# Side-chain recognition in a minibinder for a hemerythrin-like protein

The target was a hemerythrin-like domain-containing protein from Pseudomonadota.

Target sequence: MNTKDKHMLDYPQVALAFMNHDHAEFIEMREQLLAALAKEGTTAEVDALLDRLLEHTRTHFGEEERQMREAQFPPYPMHKGEHDRVLTEMEGRVAEWKQGRDAEALRNWMDKAVGDWFVNHVGMMDFVTARFIAATQS

Starting binder sequence: DLLRGFFKMYKNAAIEHYGIEDPTDVEDKFDEILEKVESGELTLEEGADEIVKYWLELREEYEQ

The two are predicted to dock like this:
């Protein structure tokens, strides 16, 4: 069982460099948000970090989806469906934070739900996706 | 479990993508790979390689 410490998640590198870069950036932004919540950062600081994280996720998913379409990746609808579910959830959580300012709810979600999702999504979906795309590009 | 769930989705994705009417061979292949990963005969990375290889074989067969 992996421990969920505040500075690292245990997840694999994948076959596409841009994904590895984006994954590392996501984790860095997640850690910045968790740190801001731990030291009771301002609502403006938390809002800014959340907005950056959401926009980063939209951009990252969009590029993955573009490459999946280009490669005619058979699980594209399943992988995009998971992306759409996650974005809807993130948008909902950002809205809930901005309305209620419940730092404990946001912290628990970002720490546990997002952390667990990230490790599983990268290790099970992105890993296979990146290998398929790389194989079709060579 | 999580691994078995992903293999089911990957198997179904191939069947749906190519409109495969008799999926017996696809189902057998994915079950074979899953069993090898579960037994430790293949690592997860090696299982992913086998899945990708098989998807490319299906593309060749169905996109001709």
């Amino acid at each position: 069982m992996n421990t969920k410490d505040k500075h690292m998640l245990d997840y694999p590198q994948v076959a596409l460099a841009f994904m590895n870069h984006d994954h590392a950036e996501f984790i860095e932004m997640r850690e910045q948000l968790l740190a801001a919540l731990a030291k009771e950062g301002t609502t403006a600081e938390v809002d800014a970090l959340l907005d950056r994280l959401l926009e980063h996720t939209r951009t990252h998913f969009g590029e993955e989806e573009r490459q999946m379409r280009e490669a005619q990746f058979p699980p594209y609808p399943m992988h995009k469906g998971e992306h759409d579910r996650v974005l809807t959830e993130m948008e909902g959580r950002v809205a809930e934070w901005k309305q209620g300012r419940d730092a404990e709810a946001l912290r628990n979600w970002m720490d546990k739900a997002v952390g667990d999702w990230f490790v599983n999504h990268v290790g099970m979906m992105d890993f296979v996706t990146a290998r398929f795309i790389a194989a079709t590009q060579s | 479990d999580l691994l078995r769930g992903f293999f089911k989705m990957y198997k179904n994705a191939a069947i749906e993508h190519y409109g495969i009417e008799d999926p017996t061979d696809v189902e057998d292949k994915f079950d074979e790979i899953l069993e090898k990963v579960e037994s430790g005969e293949l690592t997860l990375e090696e299982g992913a390689d086998e899945i990708v290889k098989y998807w490319l074989e299906l593309r060749e067969e169905y996109e001709q």

All structures here were modeled, so every effect on binding should be read as a prediction rather than a measurement.

## Round 1: W55M

The starting design served as the reference, the running best against which each variant was compared. W55M replaced the binder's Trp55, in helix 3, which lay against target Phe73, Pro74, Pro75, Val128 and Phe132.

The predicted effect was neutral, and the reference stayed. Met55 reached only Pro75 and Phe132. A long, flexible nonpolar chain apparently covered this patch well enough without an aromatic ring.

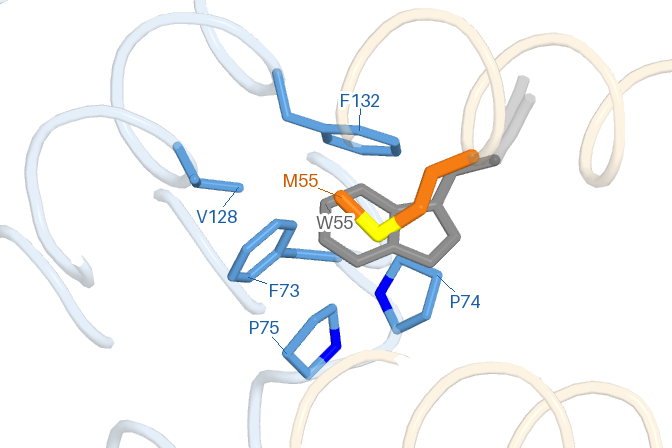
W55M beside target Phe73, Pro74, Pro75, Val128 and Phe132, with the old side chain in gray, the new one in orange and target residues in blue. Dashes in these pictures mark polar contacts in a single prediction; the text counts only contacts that most of the models share.

## Round 2: F6N + Y10L + E63T

In binder helix 1, Phe6 rested on target Met124 and Met125, while Tyr10 touched target Pro75, Met78 and Val128 and hydrogen-bonded to the Met124 backbone. The binder's loop residue Glu63 grazed target Gln72.

The variant scored far below the reference. Asn6 retained only Met124, Leu10 kept Pro75 and Val128, and Thr63 made no lasting contact. A polar amide is a poor partner for methionine side chains, but the mutations could not be judged separately here.

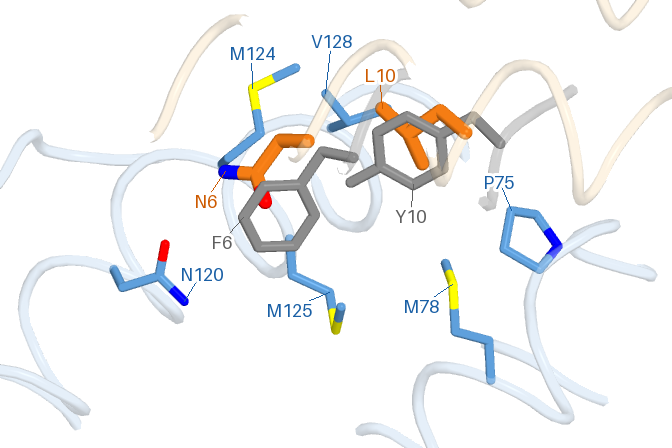
Y10L and F6N with target Pro75, Met78, Asn120, Met124, Met125 and Val128.

## Round 3: A13Q + L56M + R59T

Ala13, in binder helix 1, sat against target Pro75. In helix 3, Leu56 and Arg59 both leaned on target Phe132, and Arg59 also hydrogen-bonded to the backbone of target Ala71.

The predicted effect was strongly negative. The complex could not be modeled reliably, so the new contacts were unknown. Crowding by glutamine or the shorter reach of threonine might have contributed, but neither was tested alone.

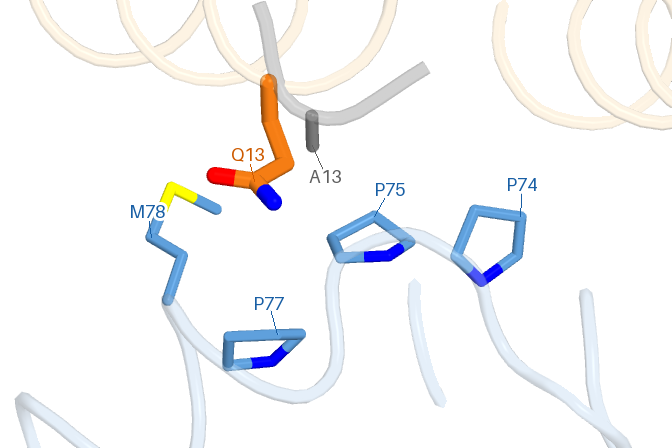
A13Q near target Pro74, Pro75, Pro77 and Met78.

## Round 4: Y18A

Y18A removed the ring of Tyr18, a residue of binder helix 1 that only brushed target Pro74.

This single mutation scored far below the reference. Ala18 had no persistent contact with the target, and the hydrogen bond from binder Tyr10 moved from the backbone of target Met124 to that of Met125. These small changes did not explain so large a loss. The ring may have supported the binder's own fold.

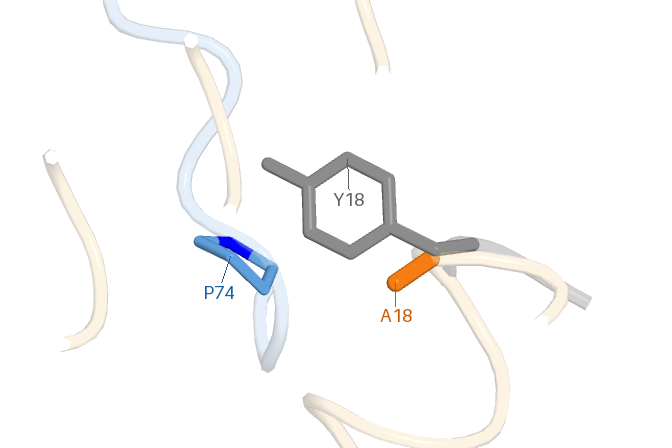
Y18A next to target Pro74.

## Round 5: L3I + M9F + A13N

All three mutations lay in binder helix 1. Leu3 had skimmed target Met124, Met9 had touched target Met78, and Ala13 had met target Pro75.

The variant scored about level with the reference, which was retained. The binder shifted on the target: Ile3 lost steady contact, Phe9 spanned Met78 and Met125, and Asn13 moved to Met78. Binder Phe6 traded Met125 for Val128, His17 traded Pro74 for Pro77, and Leu44 reached Phe127, while Glu45 lost its salt bridge to target Arg131. Gains and losses seemed to cancel.

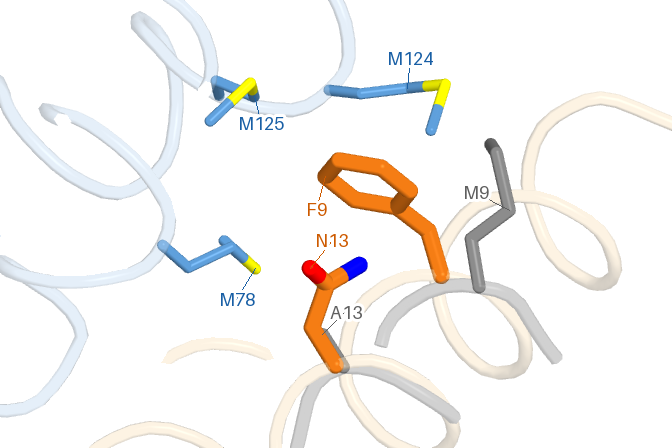
M9F and A13N with target Met78, Met124 and Met125, the old binder laid onto the new pose.

## Round 6: L56H

Leu56, in binder helix 3, presented its aliphatic side chain to target Phe132. It was changed to histidine.

A large negative effect was predicted. His56 still touched Phe132, so the pattern of contacts did not account for it. One likely reason was that the polar imidazole gave up favorable interactions with water to sit against a nonpolar ring.

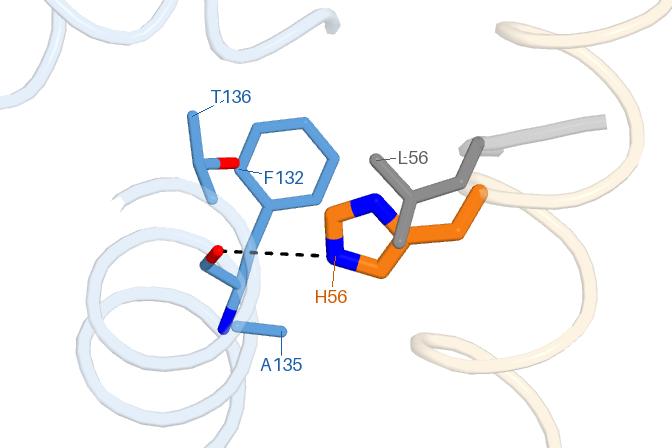
L56H facing target Phe132, Ala135 and Thr136.

## Round 7: L3F + Y10V + E63K

Binder Leu3 and Glu63 made only glancing contacts, with target Met124 and Gln72 respectively. Tyr10 was more deeply engaged, touching target Pro75, Met78 and Val128 and bonding to the Met124 backbone.

Together these mutations scored below the reference. Phe3 remained marginal, and neither Val10 nor Lys63 held a steady contact, although binder Phe6 gained target Val128. Valine may have been too short to reach the target, and its β-branching is unfavorable in a helix, but its share of the loss was uncertain.

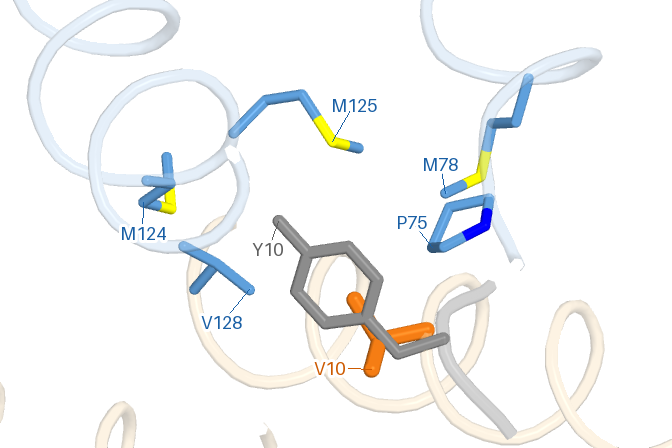
Y10V with target Pro75, Met78, Met124, Met125 and Val128.

## Round 8: L3M + E45Q + V52L

Besides the peripheral Leu3 near target Met124, this round altered two residues of binder helix 3. Glu45 lay on target Phe127 and formed a salt bridge with Arg131, and Val52 nestled against target Arg131 and Phe132.

The predicted effect was markedly negative. Met3 grazed target Asn120, Gln45 kept Phe127 and exchanged the salt bridge for a hydrogen bond to the Gly123 backbone, and Leu52 contacted Val128 and Phe132. Binder Phe7 gained target Met124, but Trp55 lost Phe73 and Val128, and Tyr10 lost its hydrogen bond. The larger leucine may have disturbed its neighbors.

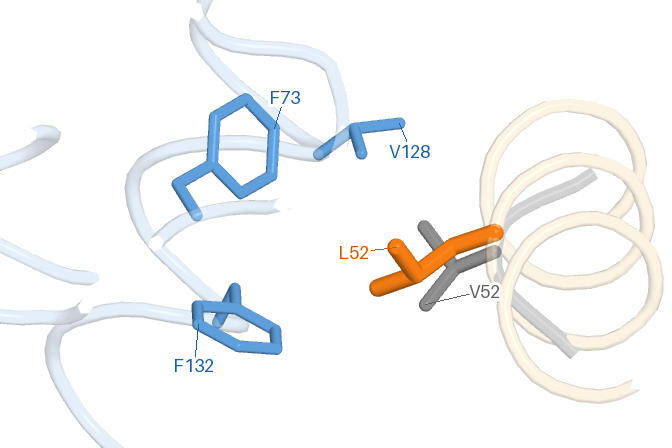
V52L with target Phe73, Val128 and Phe132, the old binder laid onto the new pose.

## Round 9: H17N

His17, in binder helix 1, rested against Pro74 in a target loop. H17N put a smaller amide in its place.

The mutant scored below the reference. Asn17 still touched Pro74, and binder Leu3 settled onto target Met124, so the contacts offered no clear explanation. The imidazole may simply have covered the proline ring better.

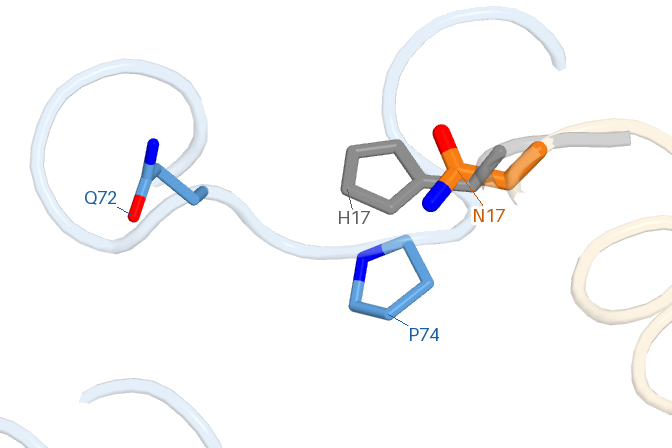
H17N beside target Gln72 and Pro74.

## Round 10: L2F + E45K + L56F

Leu2, at the start of binder helix 1, touched target Asn120. In helix 3, Glu45 contacted target Phe127 and paired with Arg131, and Leu56 lay on target Phe132.

For this combination the predicted effect was negative. Both phenylalanines widened their contacts, Phe2 adding target Met124 and Phe56 adding Ala135 and Thr136. Lys45 kept only Phe127, and binder Tyr10 lost its hydrogen bond. A positive charge near target Arg131 could have outweighed the added packing, though this was not isolated.

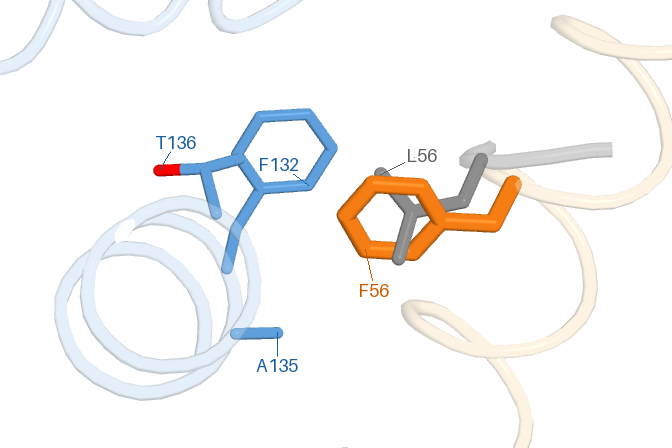
L56F with target Phe132, Ala135 and Thr136.

## Round 11: W55V

Valine replaced binder Trp55, whose indole had spread across target Phe73, Pro74, Pro75, Val128 and Phe132.

The design scored below the reference. Val55 touched just Pro74 and Phe132. Since methionine had been tolerated, the position seemed to need length and nonpolar bulk more than aromaticity.

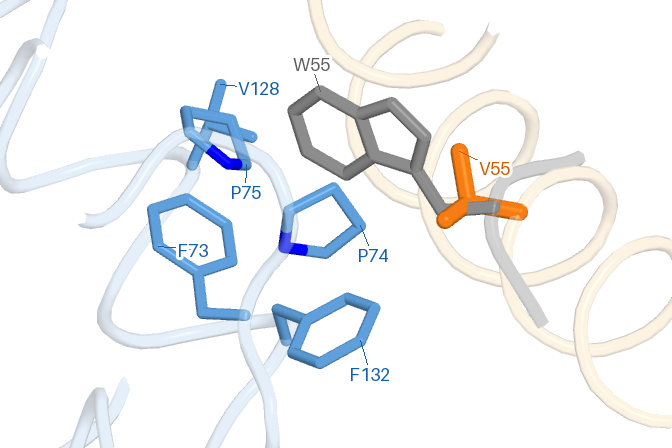
W55V among target Phe73, Pro74, Pro75, Val128 and Phe132.

## Round 12: V52L

V52L was now tested alone, lengthening by one carbon the binder side chain that sat against target Arg131 and Phe132.

The predicted effect was negative and large. Leu52 left Arg131 for Val128, and changes spread to binder helix 1: Ala13 moved from target Pro75 to Met78, His17 lost Pro74, and Tyr10 lost its hydrogen bond. The site probably had little spare room, so that extra bulk altered how both helices sat. This mutation could by itself have accounted for round 8.

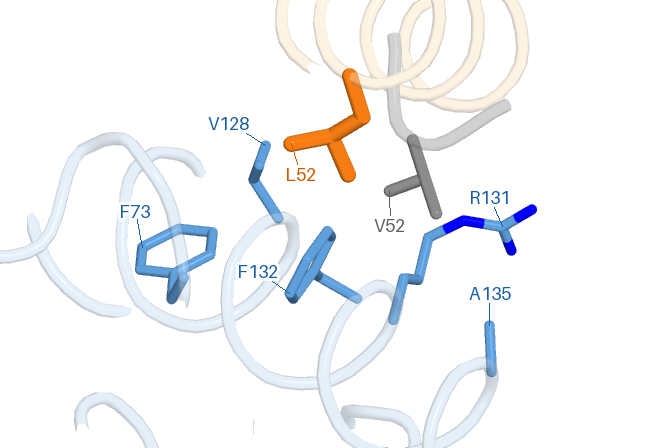
V52L with target Phe73, Val128, Arg131, Phe132 and Ala135.

## Round 13: F6N + H17F + R59Q

Binder Phe6 had covered target Met124 and Met125, and His17 had touched target Pro74. Arg59 had contacted target Phe132 and hydrogen-bonded to the Ala71 backbone.

The result scored well below the reference, another large loss. Asn6 again kept only Met124, Phe17 touched Gln72 and Pro74, and Gln59 made no stable contact. Binder Leu3 gained target Met124, while Glu45 lost its salt bridge. Both designs carrying F6N had fared badly, casting suspicion on it without establishing it as the cause.

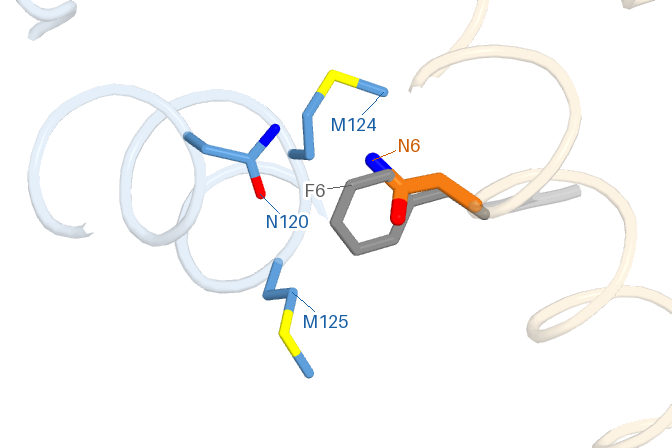
F6N near target Asn120, Met124 and Met125.

## Round 14: Y10D

Y10D introduced a short, charged side chain where binder Tyr10 had met target Pro75, Met78, Val128 and the Met124 backbone.

Its predicted effect was negative. Asp10 only grazed Pro75. Binder Phe6 and Ile51 gained target Val128 and Met9 gained Met125, but Trp55 lost Phe73 and Val128, and Arg59 lost its bond to Ala71. A carboxylate was probably costly in this nonpolar hollow, which offered no compensating charge.

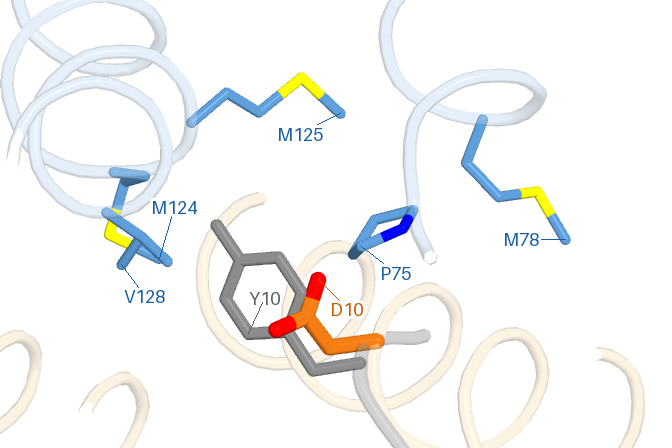
Y10D with target Pro75, Met78, Met124, Met125 and Val128.

## Round 15: Y10L

Here leucine replaced binder Tyr10 with no accompanying mutation. The tyrosine had touched target Pro75, Met78 and Val128 and hydrogen-bonded to the Met124 backbone.

The design scored above the reference and took its place. Leu10 contacted only Pro75, while binder Phe6 gained target Val128 and Leu2 lost Asn120. The hydrogen bond was evidently dispensable. Leucine may have fitted more easily than tyrosine while keeping nonpolar reach that valine and aspartate lacked. The loss in round 2 therefore pointed to F6N, E63T or the combination.

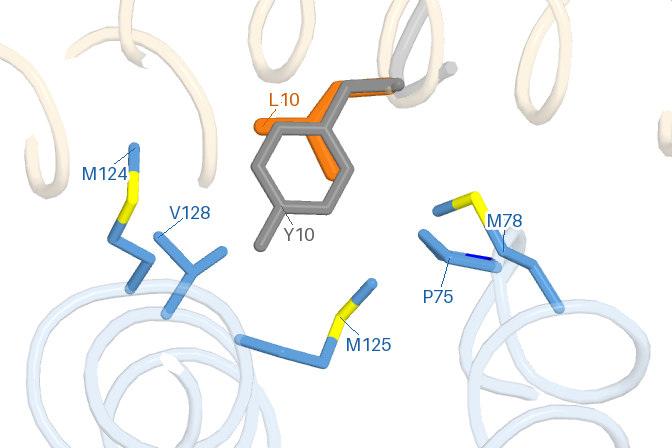
Y10L with target Pro75, Met78, Met124, Met125 and Val128.

## Round 16: E45Q + A48L + W55M

These mutations were made in helix 3 of the Y10L reference. There, binder Glu45 and Ala48 both touched target Phe127, Glu45 without a salt bridge, and Trp55 lay across target Phe73, Pro74, Pro75, Val128 and Phe132.

The predicted effect was positive, and all three were carried into the new reference. Gln45 kept Phe127 and hydrogen-bonded to the target Gly123 backbone, Leu48 spanned Phe127 and Val128, and Met55 touched Pro74, Pro75 and Phe132. Binder Leu2, Tyr18 and Asp49 gained target Asn120, Pro74 and Phe127 respectively, while Arg59 lost its bond to Ala71. Fuller nonpolar coverage and the new hydrogen bond were plausible causes, but no single mutation could be credited.

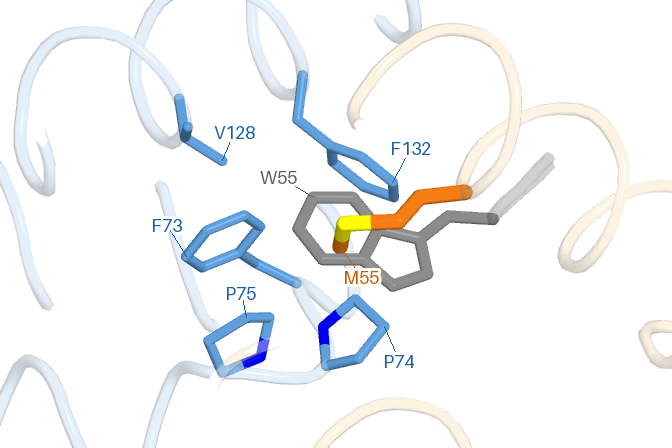
W55M with target Phe73, Pro74, Pro75, Val128 and Phe132.

## Round 17: H17I + L48R + E63L

In the updated reference, binder His17 touched target Pro74, Leu48 covered target Phe127 and Val128, and Glu63 brushed target Gln72.

The variant scored far below that reference and was not kept. Ile17 retained Pro74, Leu63 rested on Gln72, and Arg48 kept leucine's partners while hydrogen-bonding to the target Gly123 backbone. Binder Gln45 lost its own bond to Gly123, and Leu2 lost target Asn120 and Met124. Binder Met9 and Ala13 gained Pro75 and Pro74 respectively, and Arg59 recovered its bond to Ala71. A charge on the nonpolar patch and competition for Gly123 may have hurt, although H17I and E63L could also have contributed.

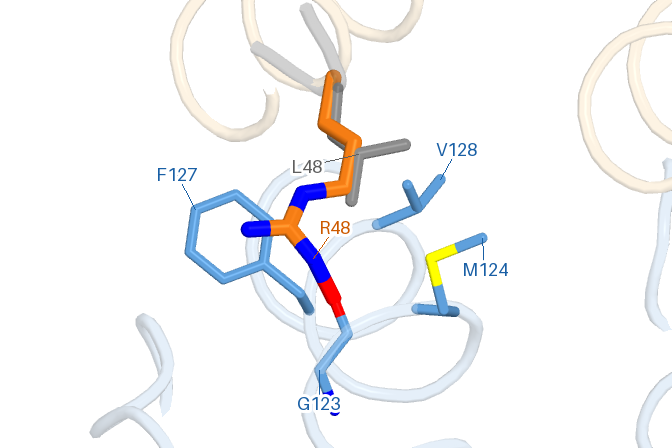
L48R with target Gly123, Met124, Phe127 and Val128.

## The resulting design

The best design came from round 16 and carried Y10L + E45Q + A48L + W55M. It scored far above the start, with a confidently predicted interface.

Final binder sequence: DLLRGFFKMLKNAAIEHYGIEDPTDVEDKFDEILEKVESGELTLQEGLDEIVKYMLELREEYEQ

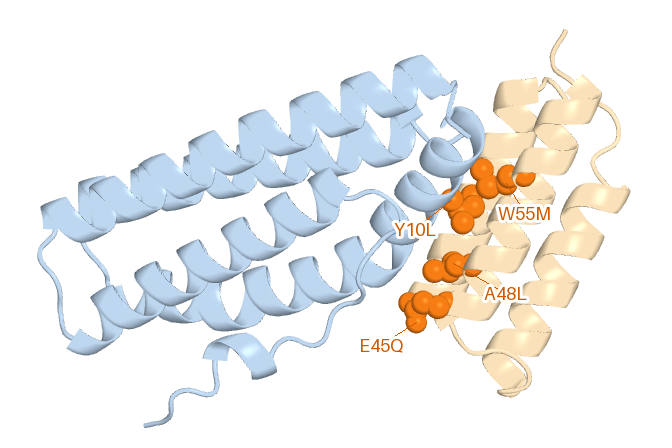
The final complex, with the target in pale blue, the binder in pale orange and side chains that differ from the start as orange spheres.

## What the predictions favored for this target

The predictions favored nonpolar side chains of well-matched size on two binder helices. In helix 1, Phe6, Met9 and Leu10 together covered target Pro75, Met78, Met124, Met125 and Val128, flanked by Leu2 on Asn120 and Met124 and by Ala13 on Pro75. Leucine was the preferred residue tested at position 10. His17 and Tyr18, beside target Pro74, were best left as rings.

In helix 3, the favored design had leucine at 48 over target Phe127 and Val128, and a compact valine at 52. Position 55 needed a long nonpolar residue, methionine or tryptophan, and position 56 suited leucine against target Phe132. Polar residues finished the edges: Gln45 bonded to the target Gly123 backbone, Asp49 formed a salt bridge with Arg131, and Arg59 lay along Phe132 and Thr136.

Single mutations argued against aspartate at binder position 10, asparagine at 17, alanine at 18, leucine at 52, valine at 55 and histidine at 56. Asparagine at 6, positive charges at 45 or 48 and shorter residues at 59 were suspect only from combinations. Throughout, predicted binding appeared to depend more on fit than on added contacts or hydrogen bonds.